# Packing an antibody against an aromatic loop: replacements at the DUF4177 site

The target is a DUF4177 domain-containing protein from Blastomonas. The site poses a mixed chemical problem. One loop, S51 to F57, presents Y55, V56 and F57, which favor nonpolar packing, beside H54, which can also hydrogen-bond. A second stretch, T28 to N32, is mostly polar. A binder has to bury the greasy surface without leaving polar groups unsatisfied.

The binder is an antibody Fv, with chains VH and VL. No binding experiment stands behind this account: the structures and the effects on binding are all computed. Residues are numbered sequentially along each chain as shown, not by an antibody scheme.

Target: MRIPDSRPYPVNATRGDYAVQWEYKLVTETLNADQLNEFGADGWELVMVVSPAHYVFHYFFKRGLRD

Starting design, the first current lead: VH: EVKLVESGGGLGQPGGSLRLSCATSGFTFEDHTMNWARQPPGKALEWLGFIRPKLIGETTEYSASVKGRFTISRDNSQGILYLQMNTLRAEDSATYYCARVGNNAIAYWGQGTSVTVSS VL: DVLMTQTPLSLPVSLGDQASISCRFSQSLLSEFGESYVEWYLQKSGQSPKLLIYKASNRFSGVPDRFSGSGSGTDFTLKISRVEAEDLGVYYCFQALLEDPTFGGGTKLEIK

Backbone model:
Amino acid sequence: MRIPDSRPYPVNATRGDYAVQWEYKLVTETLNADQLNEFGADGWELVMVVSPAHYVFHYFFKRGLRD
Amino acid sequence: EVKLVESGGGLGQPGGSLRLSCATSGFTFEDHTMNWARQPPGKALEWLGFIRPKLIGETTEYSASVKGRFTISRDNSQGILYLQMNTLRAEDSATYYCARVGNNAIAYWGQGTSVTVSS
Amino acid sequence: DVLMTQTPLSLPVSLGDQASISCRFSQSLLSEFGESYVEWYLQKSGQSPKLLIYKASNRFSGVPDRFSGSGSGTDFTLKISRVEAEDLGVYYCFQALLEDPTFGGGTKLEIK
């Protein structure tokens, strides 16, 4: 099954007191637990889920770029 | 193959109750939003409500036409969706459909079960 | 409440004709993310509805490419480029964005 295409957009943190650069991904299709775990295994942290319409869900993930 | 089979329709009395069931197979039931809709004879489709997946808390929403009278529930272990219809009215006479969301739309529909509320 | 108008109520055609069905709304169906949650369904006589189009313009799996959806905001159109006998029945538009999801009144596609 193909995970919906939402390419990450890196956001840099200030080096003085926070050393992690983040990339972000938006997924606009409903995900089940197995699919969420696949994202997790690939290093993505779920940040937020929103519902822009009835029975529609959008998922925001972040992942560190450091390694 | 996604399958949805409604049952429990029949003749009801005004002010009475009926409970409809929707037996499902061919997918992991607890992962999906499930809907009820109805169609009075010779009339347009009407959305009634839905119940969210287990992961999202199984919360429900209802159309104004049935809110407070109808209750949607799900048995995730058996893969069965329910519609409890209380305080029946003549205008509740319709074919009732259960349906599953796919592709952010109401993609899979059962064959329907007929409810007639005598007036 | 969203006012929703599906036209025409009846659309007589000959096989091979192009058919066009309209759905108009009193409020925009454009989400905050730029998506329109408008769906099109076909219900053949004695059958349950079948999904044709989701998010205004995407064909559902198995739907022939003679079906196309278009529009944004308040005006949406379903087109059938060459009507076949299997396309006859009642078409419904449906919106899922606003308070109560609602179906249009239906359009009966029938032979002249």

## VH I106T with VL L98Y

I106, in CDR-H3, packs on target Y55. L98, in CDR-L3, uses its backbone to hydrogen-bond H54. This design replaces them with threonine and tyrosine.

The pair is predicted to weaken binding severely, so the starting design remains the current lead. Neither new residue settles into a reliable modelled position. Threonine is more polar than isoleucine and tyrosine is bulkier than leucine, but the design cannot show which change does the harm.

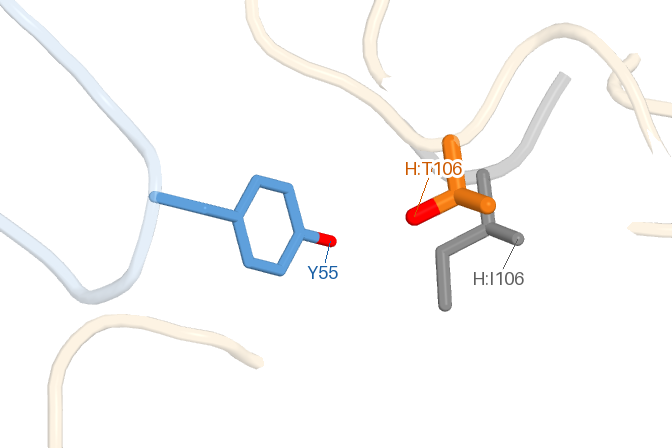
Close-up of VH I106T near target Y55, with the old side chain in gray, the new one in orange and the target in blue. Only one of the repeated predictions is pictured each time, with dashes for its possible hydrogen bonds; a bond that most other predictions lack is treated as absent in the text.

## VH I106V

The same CDR-H3 position now receives valine, again in place of an isoleucine that packs on Y55.

The model sees essentially no change in binding, and the lead stays. V106 still packs on Y55, probably because valine, though slightly smaller, is also nonpolar.

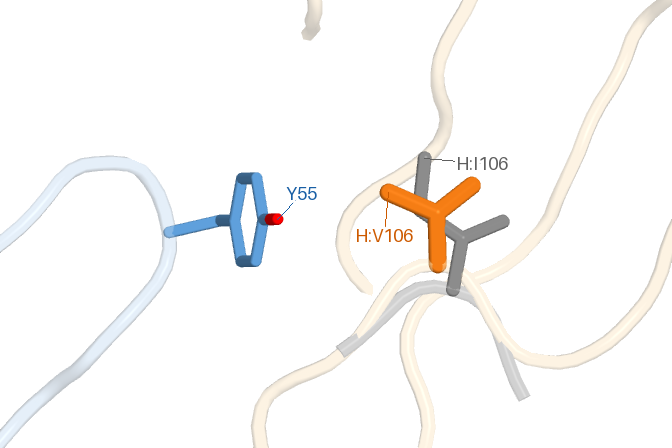
Close-up of VH I106V near target Y55.

## VH P53L

P53 lies in CDR-H2 and makes no steady contact with the target. The replacement is leucine, a longer and more flexible nonpolar residue.

Predicted binding is level with the current lead, which is kept. L53 does reach T30 and F57, and neighboring VH L55 gains packing on L36. The contacts don't explain why these additions bring no predicted benefit.

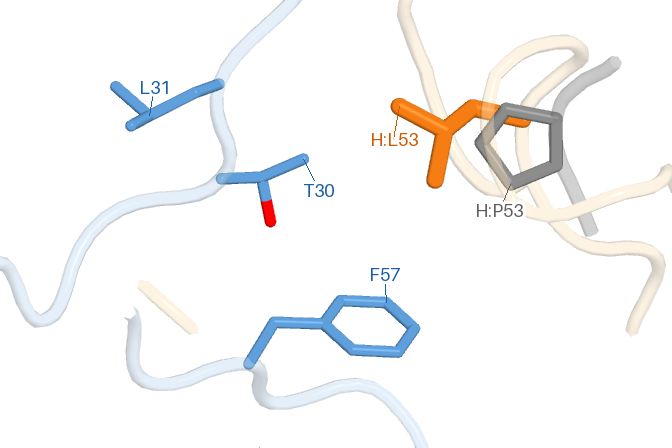
Close-up of VH P53L near target T30, L31 and F57.

## VL A96T

A96, in CDR-L3, packs on Y55 and shares a backbone-to-backbone hydrogen bond with H54. Threonine adds some bulk and a hydroxyl.

By the model, this design is about as likely to bind as the current lead, which does not change. T96 keeps both contacts and adds none, which may be why little moves.

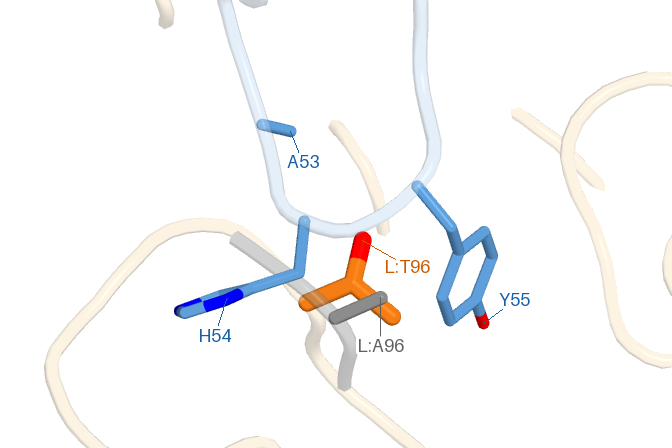
Close-up of VL A96T near target A53, H54 and Y55.

## VL P101L

P101, near the end of CDR-L3, packs on H54. Leucine replaces its compact ring with a longer nonpolar side chain.

This replacement is predicted to strengthen binding, and the design becomes the current lead. L101 packs on Y55 as well as H54. Elsewhere, the side chain of VH R52 gains a hydrogen bond to the backbone of H54, while VL F94 loses its packing on Y55. The likely reason is the added nonpolar contact with the tyrosine.

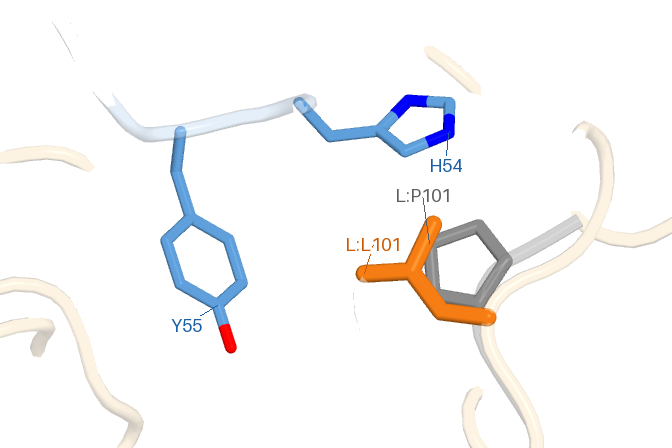
Close-up of VL P101L near target H54 and Y55.

## VH N35V with VH V101Y

N35, in CDR-H1, makes only marginal contact with Y55, whereas V101, in CDR-H3, packs on it. The first becomes valine and the second tyrosine, so one position loses polarity and the other gains considerable size.

The model makes this design far less likely to bind, and the current lead stands. Neither new side chain has a dependable predicted placement. Extra bulk at V101 may be hard to fit, but the two effects cannot be separated.

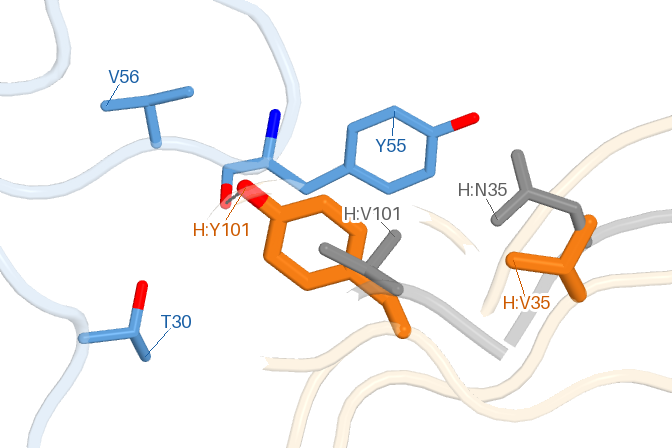
Close-up of VH V101Y and N35V near target T30, Y55 and V56.

## VH T33E

T33, in CDR-H1, is a small, uncharged residue packing on Y55. Glutamate is longer and negatively charged.

A large loss of binding is predicted, so this replacement is not carried forward. E33 still touches Y55, but VH F50 loses its packing there and VH R52 loses its hydrogen bond to H54. VL Y37 and F94 pick up packing on P52 and Y55, respectively. A charge placed against an aromatic ring is a plausible cause.

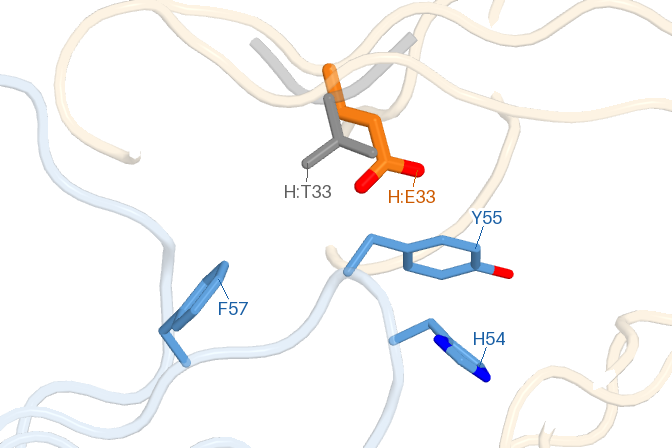
Close-up of VH T33E near target H54, Y55 and F57.

## VH A105P

A105 sits in CDR-H3 beside I106 and has only slight contact with Y55. Proline replaces it, bringing a rigid ring that restricts the backbone.

Predicted binding falls sharply, and the lead is unchanged. The new residue has no trustworthy modelled position, and the small original contact cannot account for so large a drop. Proline's rigidity may disturb the loop.

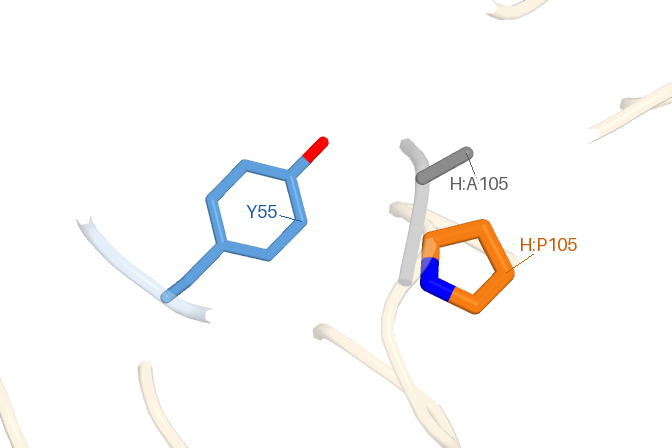
Close-up of VH A105P near target Y55.

## VL A96I

Position 96 of CDR-L3 comes up again, its alanine still packing on Y55 and pairing with H54 through the backbone. This time the replacement is isoleucine, larger and wholly nonpolar.

The design is more likely to bind, by the model, and it takes over as the current lead. I96 keeps the old contacts and adds packing on A53. VL Y37 also reaches P52, and the backbone of VL E99 hydrogen-bonds H54, although VH R52 loses its bond there. Greater nonpolar bulk is the probable benefit, since the more polar threonine left the prediction level.

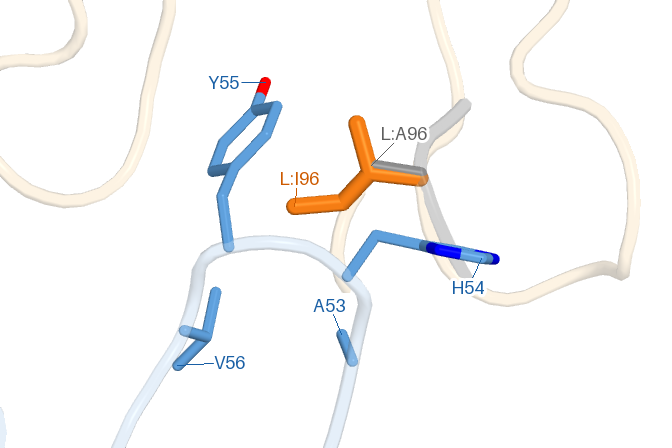
Close-up of VL A96I near target A53, H54, Y55 and V56.

## VH I56M with VH N104D

I56, in CDR-H2, packs on F57. N104, in CDR-H3, packs on V56 while its side chain hydrogen-bonds the backbone of T28. They become methionine and aspartate.

Together they leave predicted binding about where it was, and the current lead is retained. M56 still packs on F57. D104 still packs on V56 but hydrogen-bonds T30 instead of T28. VH R52 and E61 gain hydrogen bonds to H54 and VL F33 reaches L26, while VH L55 loses N32. Similar contacts at both replaced positions may explain the even result.

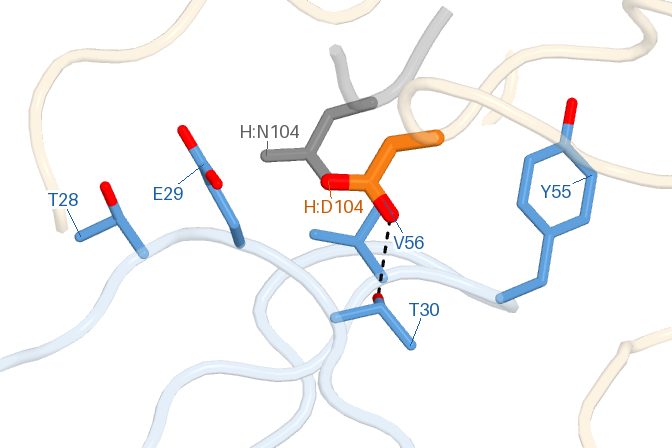
Close-up of VH N104D near target T28, E29, T30, Y55 and V56.

## VH F50T

F50, in CDR-H2, packs on H54 and Y55. Threonine gives up the aromatic ring for a small side chain with a hydroxyl.

No clear shift in binding is predicted, so F50 stays in the lead. T50 loses Y55 but both packs on and hydrogen-bonds H54, and VH W47 and E61 add packing there. Against that, the backbone hydrogen bonds from VL L98 and E99 to H54 disappear. Gains and losses may roughly cancel.

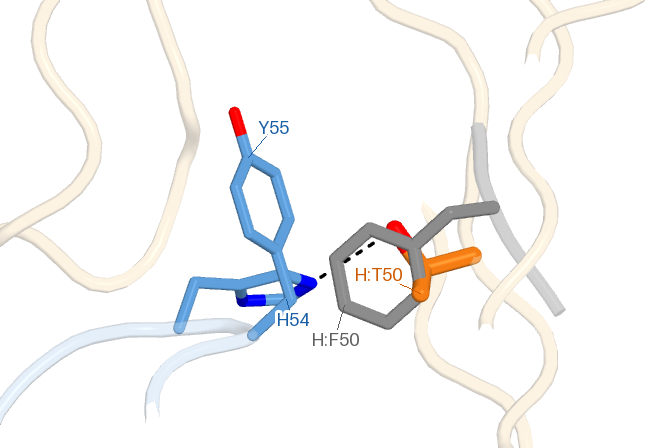
Close-up of VH F50T near target H54 and Y55.

## VH L55M

L55, also in CDR-H2, packs on N32. Methionine is similarly nonpolar but more flexible.

The model ranks this design alongside the current lead, which remains in place. M55 keeps N32 and extends to A33 and L36. Why the wider contact earns nothing is not clear from the structure.

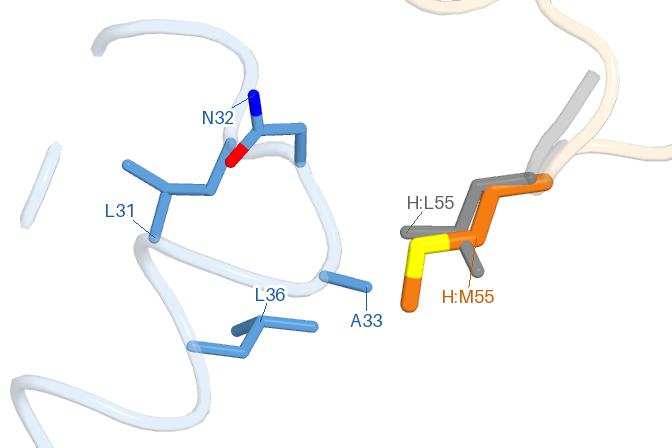
Close-up of VH L55M near target L31, N32, A33 and L36.

## VL Y37L

Y37, in CDR-L1, packs on P52, A53 and V56. Leucine keeps a nonpolar character but lacks the aromatic ring and its hydroxyl.

This replacement is predicted to weaken binding, and the lead keeps its tyrosine. L37 retains only a faint touch on A53. VH L55, VL E39 and VL I96 lose contacts with N32, Y55 and A53, while VH R52, E61 and N104 gain hydrogen bonds. The smaller side chain probably leaves too little packing.

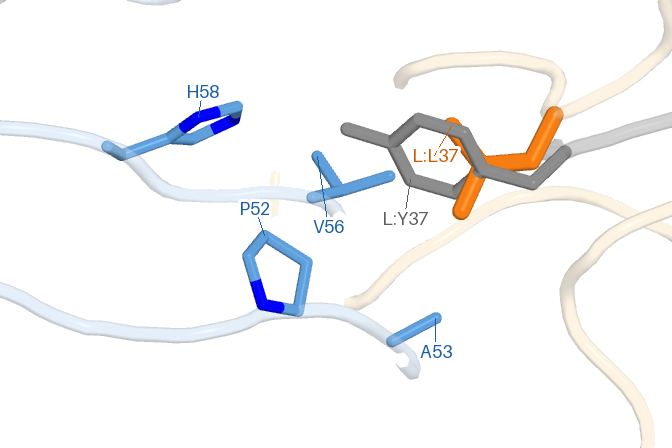
Close-up of VL Y37L near target P52, A53, V56 and H58.

## VH R52Y with VL E99D

R52, in CDR-H2, lies near F57 with little contact. E99, in CDR-L3, hydrogen-bonds H54 through its backbone. Tyrosine replaces the charged arginine, and aspartate shortens the acidic side chain at 99.

Stronger binding is expected from this pair, which becomes the current lead. Y52 packs on Y55 and F57, and its side chain hydrogen-bonds the backbone of Y55. D99 keeps its backbone bond to H54. The aromatic contacts at 52 are a likely contributor, but the replacements were not tested apart.

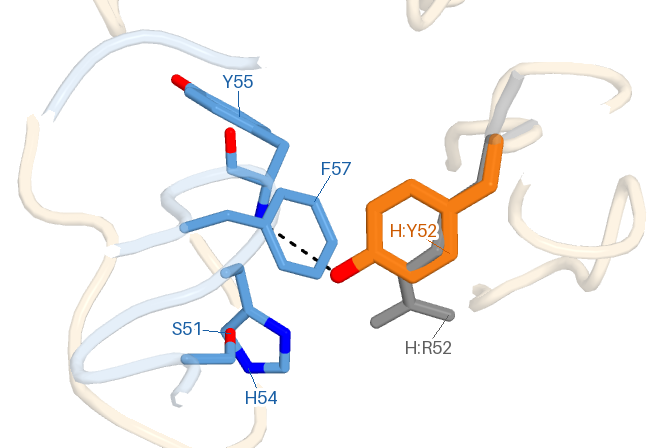
Close-up of VH R52Y near target S51, H54, Y55 and F57.

## VH N104D

Aspartate returns at position 104 of CDR-H3, now alone. The asparagine it replaces still packs on V56 and hydrogen-bonds the backbone of T28.

Binding is predicted to hold steady, without displacing the current lead. D104 again packs on V56 and bonds T30. VH D31 loses its hydrogen bond to N32 and sits close to the like-charged D34, while VH L55 and VL E39 lose contacts with N32 and Y55. The exchange of hydrogen-bond partners at 104 may offset some of this.

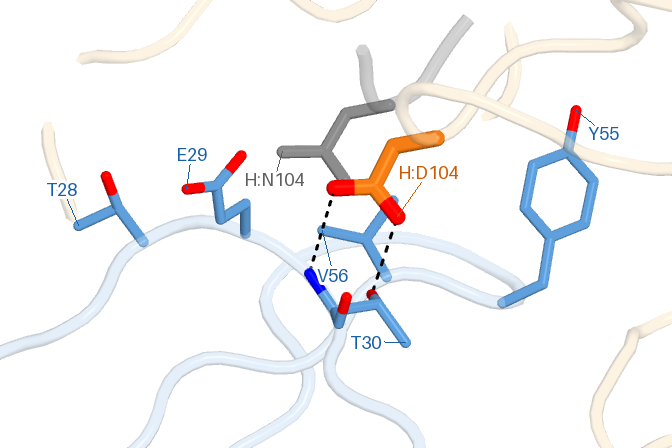
Close-up of VH N104D near target T28, E29, T30, Y55 and V56.

## The final design

The overall best carries VH R52Y with VL A96I, E99D and P101L. It is predicted to bind far better than the starting design, with moderate confidence in its modelled interface.

Final design: VH: EVKLVESGGGLGQPGGSLRLSCATSGFTFEDHTMNWARQPPGKALEWLGFIYPKLIGETTEYSASVKGRFTISRDNSQGILYLQMNTLRAEDSATYYCARVGNNAIAYWGQGTSVTVSS VL: DVLMTQTPLSLPVSLGDQASISCRFSQSLLSEFGESYVEWYLQKSGQSPKLLIYKASNRFSGVPDRFSGSGSGTDFTLKISRVEAEDLGVYYCFQILLDDLTFGGGTKLEIK

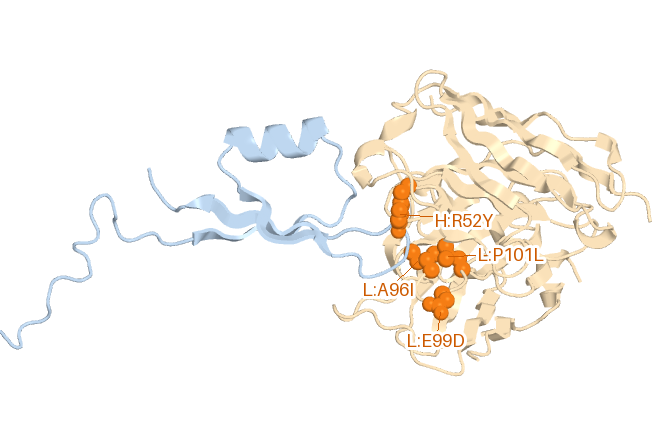
The whole final complex, with the target in pale blue, the binder in pale orange and the side chains that differ from the start as orange spheres.

## What this target wants from a binder

The predictions favor nonpolar and aromatic side chains around the A53 to F57 loop. In VL, they favor isoleucine at 96, leucine at 101 and tyrosine rather than leucine at 37. In VH, tyrosine at 52 looks promising, though its gain came together with VL E99D.

H54 calls for hydrogen bonds as well as packing, and the CDR-L3 backbone supplies them in the final model. Around T28 to N32, polar side chains suit the surface: asparagine and aspartate at VH 104 are predicted to perform alike.

Some VH positions are forgiving. Position 106 accepts valine, 55 accepts methionine, 53 accepts leucine and 50 accepts even threonine, all without a predicted gain.

The clearest things to avoid are glutamate at VH 33 and proline at VH 105. The pairs I106T with L98Y and N35V with V101Y also fare badly, but which member is at fault remains open. Finally, added contacts alone are a poor guide: several replacements here reach more of the target with no predicted improvement.